Swaps on a nanobody facing a mixed greasy and acidic helical surface

A flat helical surface that is greasy in some places and charged in others poses a double problem for a binder. Oily side chains must find the gaps between the charges, and polar side chains must be paid back for the water they give up. The site studied here, on a HEPN domain-containing protein from Archaea, is of this kind: leucines and isoleucines lie among many acidic side chains and a few lysines. The binder is a nanobody, a single antibody domain that reaches its target through three loops, CDR1, CDR2 and CDR3. Nothing here was tested at the bench; the structures and the effects on binding alike are a model's predictions. Residues are numbered sequentially along each chain as shown, not by an antibody scheme.

Target sequence: MTSIGEHKKKIKEHLEEIEDAIDEGIEKKPITIGFHCSACSIQFLELYLHVINKISIGKIVKHDWFKKPKPEQKKEPLIERKLNVNFSKKQEIYDLIYKIEEERNILMYGKPVKNQIKEILNNFLKLKETFFGLFKNENVKI

Starting nanobody sequence: QVQLQESGGGLVQAGGSLRLSCAASGSNAIFPGMGWYRQAPGKQREFVAISDLFSTEYAGSVKGRFTISRDNAKNTVYLQMNSLEPEDTAVYYCNVETLTREYWGQGTQVTVSA

On the target, the greasy part of the site comprised Leu15, Ile18, Ile22, Leu121 and Leu125, and the acidic part Glu16, Glu19, Asp20, Asp23 and Glu129, with Lys126 and Lys128 close by. In the starting model, the binder's CDR3 did much of the work. Leu99 packed on Ile18, Glu19, Leu125 and Lys128, while Thr98 and the backbone of Thr100 hydrogen-bonded to Glu19. In CDR1, Ser27 hydrogen-bonded to Asp23, and Ile30 and Pro32 lay against Leu125. In CDR2, Leu53 met Leu125 and Phe54 met Lys126. Each candidate below was built on the working design, meaning the best predicted so far.

The first candidate combined two swaps, alanine 29 to valine in CDR1 and threonine 100 to valine in CDR3. The pair was predicted to be harmless, neither gaining nor losing, and the starting design remained the working design. Ala29 had only grazed the target's Ile22 and Asp23, whereas Val29 packed on both. At position 100, valine kept threonine's contacts with Leu15, Glu16 and Glu19, and the backbone hydrogen bond to Glu19 survived. The threonine hydroxyl had made no listed bond to the target, which may be why losing it cost nothing visible.

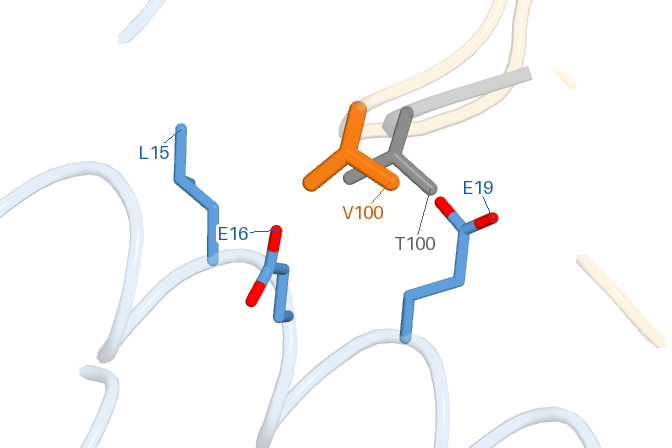
Close-up of threonine 100 to valine, with the old side chain in gray, the new one in orange and target residues Leu15, Glu16 and Glu19 in blue. Only one of the repeated predictions is pictured each time, with dashes for its possible hydrogen bonds; the text follows the consensus of the predictions, so the two can differ.

The next candidate carried threonine 98 to glycine and threonine 100 to isoleucine, both in CDR3. It was a better predicted binder, and both swaps entered the working design. Gly98 gave up the side-chain hydrogen bond to the target's Glu19. Ile100 packed on Leu15 and Glu16 and kept its backbone bond to Glu19. Elsewhere, Arg101 formed a salt bridge with Glu16, Phe54 reached Glu129, and the backbone of Leu99 bonded to Lys128, while Ser27 lost its bond to Asp23 and Ile30 its packing on Leu121. These new contacts may have outweighed the lost ones, but the two swaps were not separated.

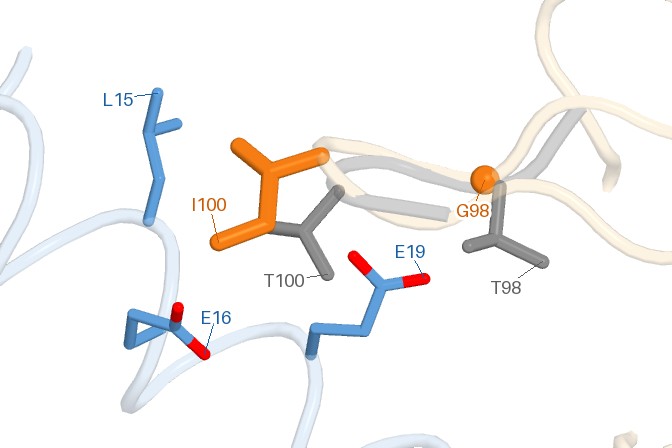
Close-up of threonine 100 to isoleucine and threonine 98 to glycine, with target residues Leu15, Glu16 and Glu19.

Phenylalanine 31 to leucine, in CDR1, was then paired with leucine 99 to valine, in CDR3. The calculation saw no real difference, and the working design stood. Phe31 had only skimmed the target's Leu125, and Leu31 made no lasting contact. Val99 gave up Phe124 and Leu125 but gained Leu15, stayed on Ile18 and Glu19, and kept its backbone bonds to Glu19 and Lys128. One greasy side chain had replaced another, which may explain the level result.

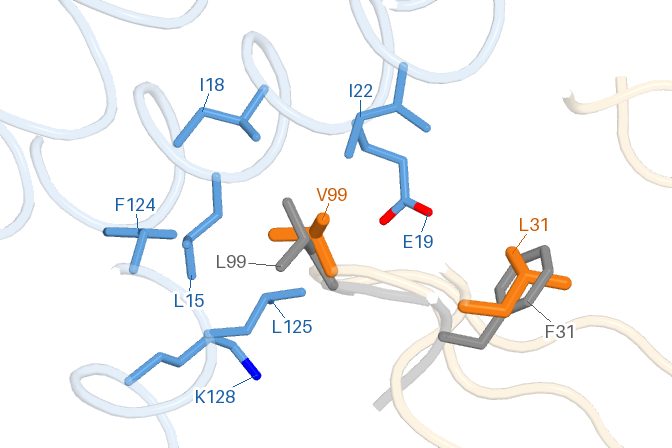
Close-up of leucine 99 to valine and phenylalanine 31 to leucine, with target residues including Leu15, Ile18, Glu19, Phe124 and Leu125.

Another candidate joined glycine 26 to proline, in CDR1, with leucine 99 to arginine. It was strongly disfavored by the calculation and was dropped. Leu99 had been packed among the target's Ile18, Glu19, Phe124 and Leu125; with the swaps in place, the model could not settle on a reliable arrangement. A charged side chain is a poor match for that greasy setting, and Lys128 nearby carries the same charge, so arginine plausibly contributed. The proline may have done harm too, and the pair cannot be split.

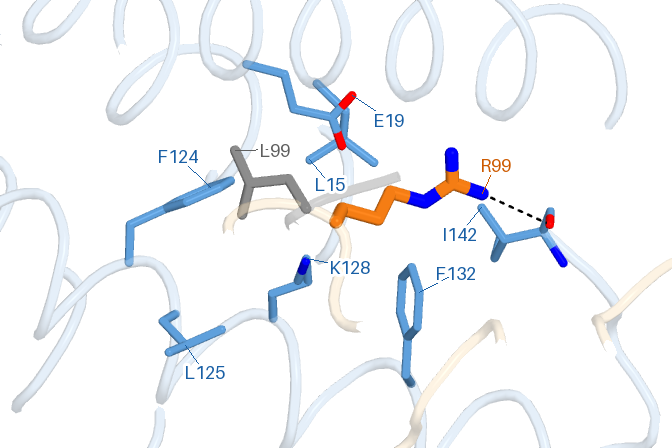
Close-up of leucine 99 to arginine, with target residues including Leu15, Glu19, Phe124, Leu125 and Lys128.

Serine 27 to glycine, in CDR1, was a single swap. It was predicted to be harmless but brought no gain, so serine stayed. In the working design of that stage, Ser27 no longer bonded to Asp23 and only brushed the target's Ile22, as Gly27 did. With so little contact at stake, a small effect is unsurprising.

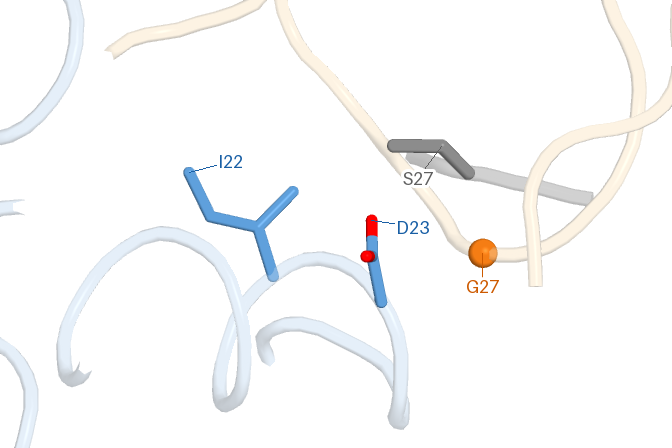
Close-up of serine 27 to glycine, with target residues Ile22 and Asp23.

Tyrosine 103 to aspartate, in CDR3, also came alone. It gave a poorer predicted binder and was not kept. Tyr103 had hydrogen-bonded to the target's Glu19, and no dependable position was found for Asp103. An acidic side chain facing an acidic one would be expected to repel it, which is the likeliest reason for the loss.

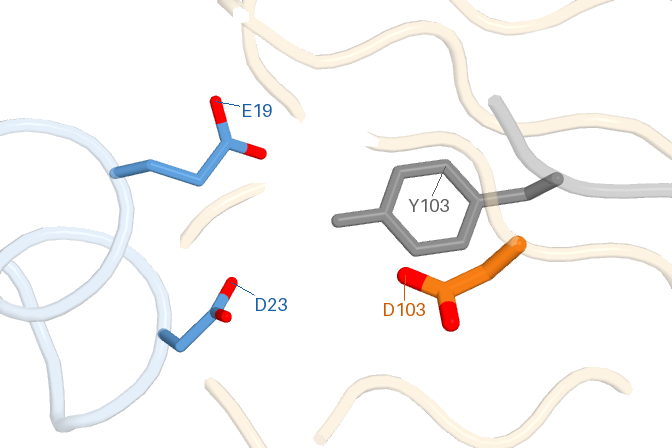
Close-up of tyrosine 103 to aspartate, with target residues Glu19 and Asp23.

Arginine 101 to asparagine, again in CDR3, followed. It was predicted to be severely harmful, and arginine was retained. Arg101 had formed salt bridges with the target's Glu16, Asp20 and Asp23, packed on Glu19 and bonded to it through its backbone. Asn101 had no trustworthy placement. Asparagine is neutral and shorter, so it cannot replace those salt bridges, and that probably accounts for much of the drop.

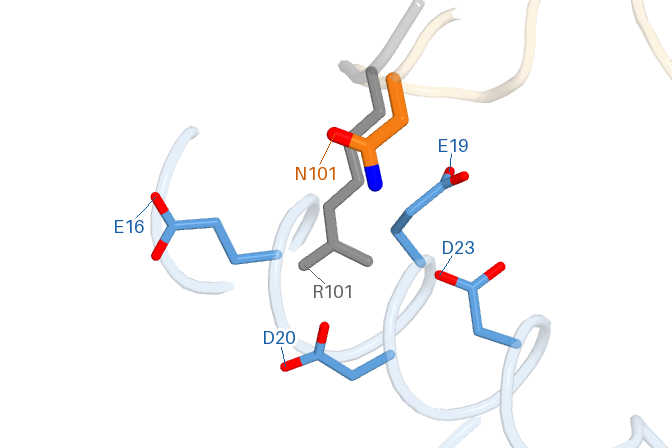
Close-up of arginine 101 to asparagine, with target residues Glu16, Glu19, Asp20 and Asp23.

Isoleucine 30 to alanine, in CDR1, was joined to isoleucine 100 to tyrosine, in CDR3. The pair was disfavored by the calculation, and neither swap was adopted. Ile30 had made only light contact with the target's Asn122 and Leu125, while Ile100 had packed on Leu15 and Glu16. Neither new side chain could be placed with confidence. Tyrosine may be too large for the space that isoleucine filled, but the alanine could also have contributed.

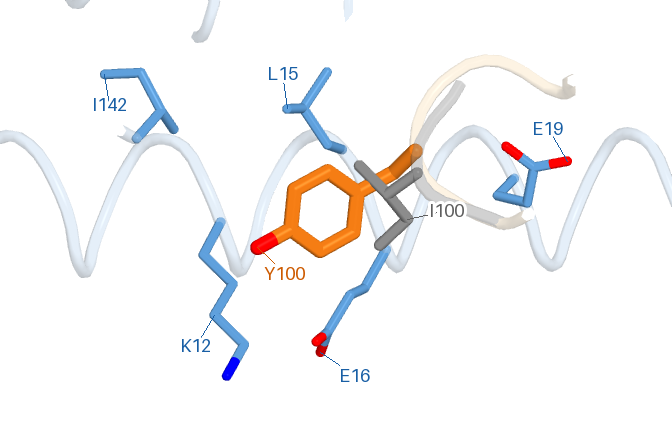
Close-up of isoleucine 100 to tyrosine, with target residues including Lys12, Leu15, Glu16 and Glu19.

Proline 32 to isoleucine, in CDR1, was combined with a return of tyrosine 103 to aspartate. This was a poorer predicted binder, and the working design did not change. Pro32 had packed on the target's Leu125, and Tyr103 had bonded to Glu19; the model offered no firm position for either replacement. Because aspartate 103 had already been harmful by itself, the result says little about isoleucine 32.

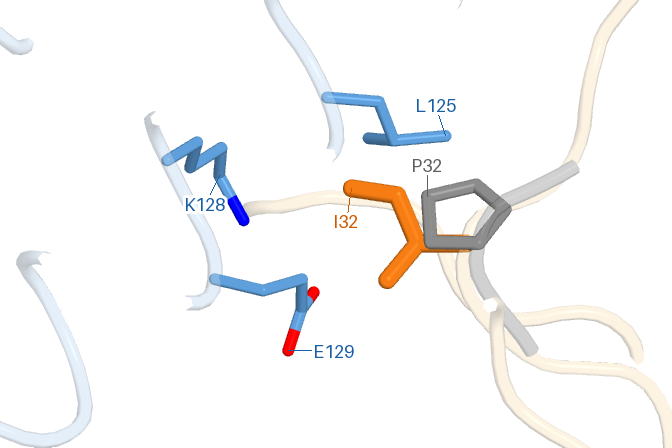
Close-up of proline 32 to isoleucine, the variant laid onto the earlier design's pose, with target residues Leu125, Lys128 and Glu129.

Leucine 99 to phenylalanine was a single swap in CDR3. The prediction was level with the working design, which kept its leucine. Phe99 retained the backbone bonds to the target's Glu19 and Lys128 and the packing on Phe124 and Leu125. It gained Ile22 but no longer packed on Ile18 or Glu19. One set of greasy contacts was exchanged for another, in keeping with the flat result.

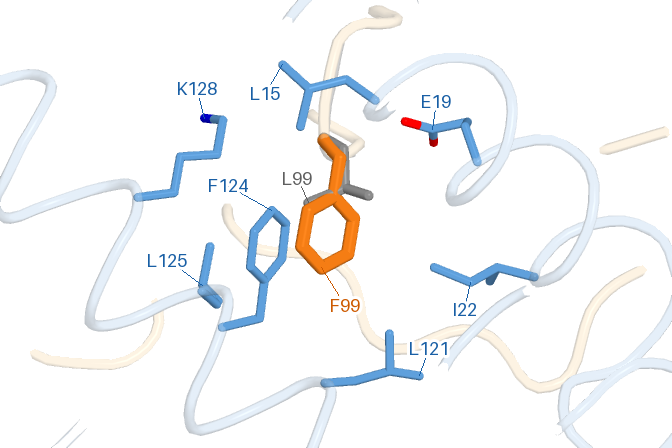
Close-up of leucine 99 to phenylalanine, with target residues including Ile22, Leu121, Phe124 and Leu125.

Aspartate 52 to arginine, in CDR2, was favored by the calculation and became part of the working design. Asp52 had sat close to the target's Glu129, setting two negative charges near each other. Arg52 only lightly touched Glu129 and formed no listed salt bridge. The likely benefit is therefore the removal of a repulsion, perhaps with some general attraction between opposite charges.

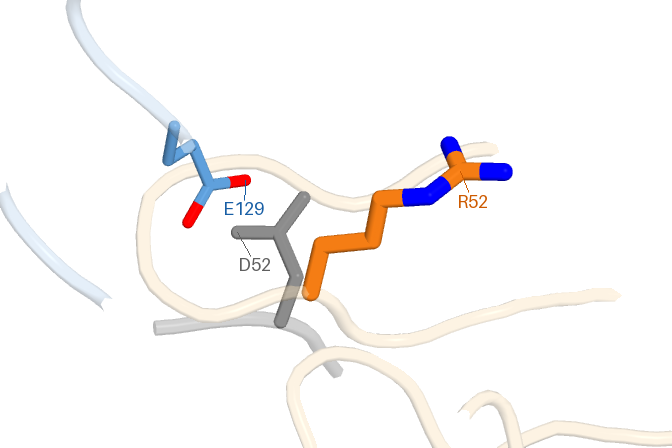
Close-up of aspartate 52 to arginine, with target residue Glu129.

Alanine 29 to valine then reappeared, this time with isoleucine 100 to valine. The combination was predicted to be helpful, and both swaps were carried forward. Val29 kept the target's Ile22 and added Leu121. Val100 let go of Lys12, held Leu15 and Glu16, regained Glu19 and preserved the backbone bond to Glu19. Leu99 moved onto Lys128 but lost Phe124 and its backbone bond to Lys128, and Arg101 exchanged a salt bridge with Glu16 for one with Glu19. The contacts do not single out a cause. The same two valines had made no difference in the starting design, so their value seems to depend on their surroundings.

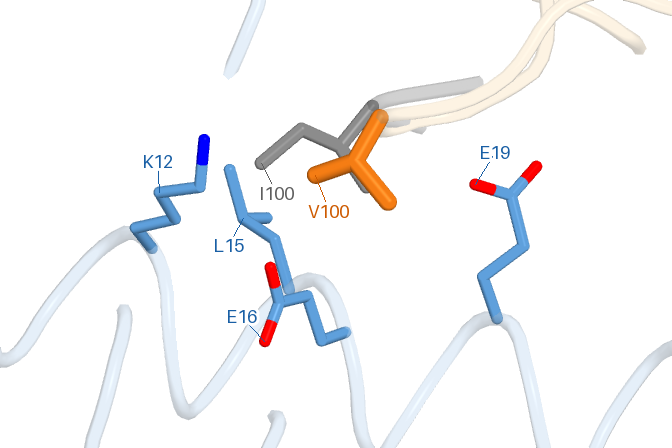
Close-up of isoleucine 100 to valine, with target residues Lys12, Leu15, Glu16 and Glu19.

Proline 32 to threonine, in CDR1, was a better predicted binder and was kept. This came despite a local loss: Pro32 had packed on the target's Leu125, and Thr32 had no steady contact at all. The whole pose shifted, however. Phe31 now packed on Ile22 and Leu121, and Ser27 recovered its hydrogen bond to Asp23, while Asn28 left Lys118 and Val29 left Ile22 and Leu121. The gain may thus be indirect, through a loop freed from proline's rigidity, though the contacts cannot prove it.

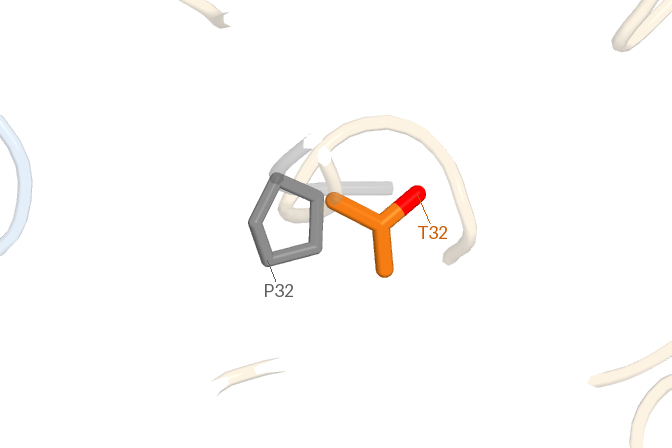
Close-up of proline 32 to threonine, the old binder laid onto the new pose, with no target residue close enough to be drawn.

Asparagine 28 to leucine, in CDR1, came together with leucine 99 to tyrosine, in CDR3. The two were predicted to be helpful, and both joined the working design. Asn28 had packed on the target's Ile22 and bonded to its backbone; Leu28 lost that bond but packed on both Glu19 and Ile22. Tyr99 held Leu15, Ile18, Glu19 and Lys128, added Ile22 and Leu125, and kept its backbone bond to Glu19. Tyr103 also regained a bond to Glu19, while Ser27 lost its bond to Asp23. Tyrosine's broader greasy contact is a plausible source of the gain, but leucine 28 may share it.

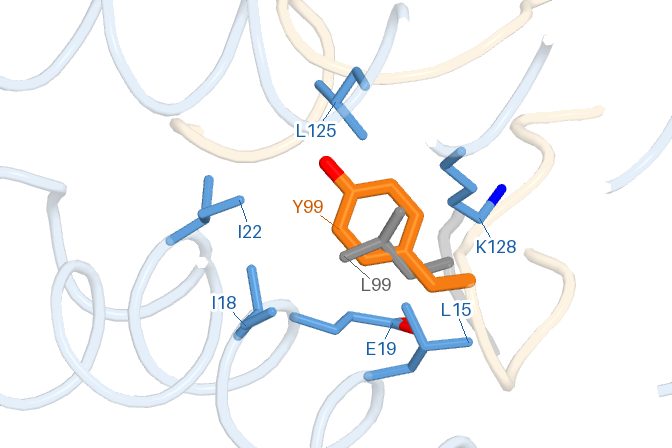
Close-up of leucine 99 to tyrosine, with target residues Leu15, Ile18, Glu19, Ile22, Leu125 and Lys128.

Phenylalanine 31 to proline was a single swap in CDR1. It was predicted to be badly harmful and was rejected. Phe31 had packed on the target's Ile22, Ile26, Leu121 and Leu125, whereas Pro31 merely grazed Leu125. Ile30 and Thr32 picked up some packing, but Leu53 and Phe54 both lost Leu125. The lost aromatic bulk is the probable reason.

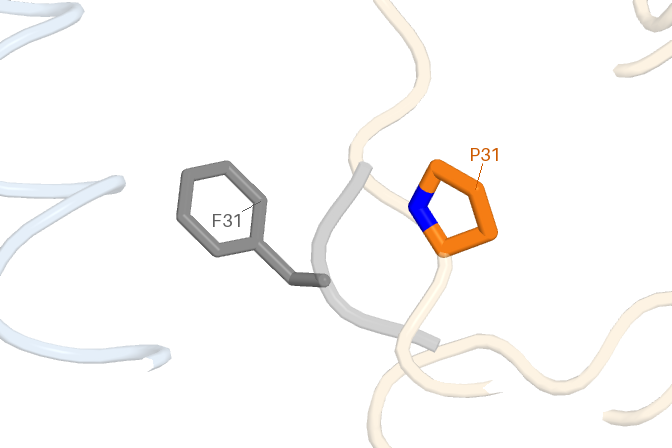
Close-up of phenylalanine 31 to proline, the old binder laid onto the new pose, with no target residue close enough to be drawn.

Leucine 28 to phenylalanine, in the same loop, was heavily disfavored by the calculation, and leucine remained. Leu28 had packed on the target's Glu19 and Ile22; Phe28 packed instead on Ile26, Lys118 and Leu121. The pose moved, and Phe31 lost Ile22, Ile26 and Leu121. The larger ring may have displaced Phe31 from its greasy site.

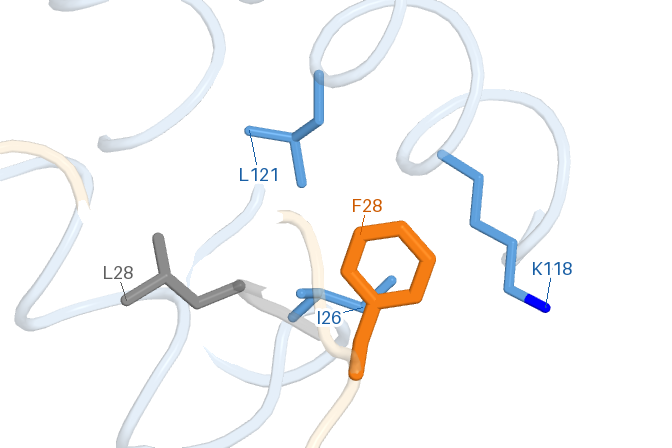
Close-up of leucine 28 to phenylalanine, the old binder laid onto the new pose, with target residues Ile26, Lys118 and Leu121.

The best design overall was therefore the one carrying leucine 28, valine 29, threonine 32, arginine 52, glycine 98, tyrosine 99 and valine 100. It was predicted to be a far better binder than the starting nanobody, with a confidently modelled interface.

Final nanobody sequence: QVQLQESGGGLVQAGGSLRLSCAASGSLVIFTGMGWYRQAPGKQREFVAISRLFSTEYAGSVKGRFTISRDNAKNTVYLQMNSLEPEDTAVYYCNVEGYVREYWGQGTQVTVSA

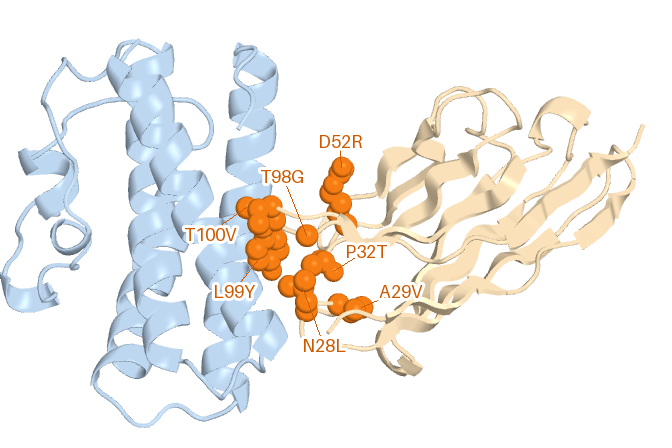
The whole final complex, with the target in pale blue, the binder in pale orange and the side chains that differ from the start as orange spheres.

Taken together, the predictions favor a binder that fills the greasy gaps and answers the acidic side chains with positive charge or hydrogen bonds. The firmest lesson concerns binder position 101, where arginine meets the target's Glu16, Glu19 and Asp20 and neutral asparagine was a poor substitute. Position 103 favors tyrosine, which bonds to Glu19, and disfavors aspartate. Position 52 is better served by arginine than by aspartate, because Glu129 lies near. Position 99 wants a greasy or aromatic side chain: leucine, valine and phenylalanine looked roughly equivalent, and tyrosine may be better still, though it was tested only alongside leucine 28. Arginine there looks unwise, with the doubt that proline 26 came with it. Position 100 appears to suit a compact branched side chain such as valine against Leu15, while tyrosine is doubtful. In CDR1, once the loop had settled into its later pose, phenylalanine 31 became a main greasy anchor against Ile22, Ile26, Leu121 and Leu125; proline cannot fill that role. Leucine at 28 is favored over phenylalanine, and threonine at 32 over proline, even though threonine itself touches little. In CDR2, Leu53 and Phe54 pack on Leu125, and Ser55 hydrogen-bonds to Glu129, but none of the three was varied. What to avoid, on these predictions, is added negative charge facing the acidic side chains, loss of the arginine at 101, and bulk or rigidity in CDR1 that pushes phenylalanine 31 out of place.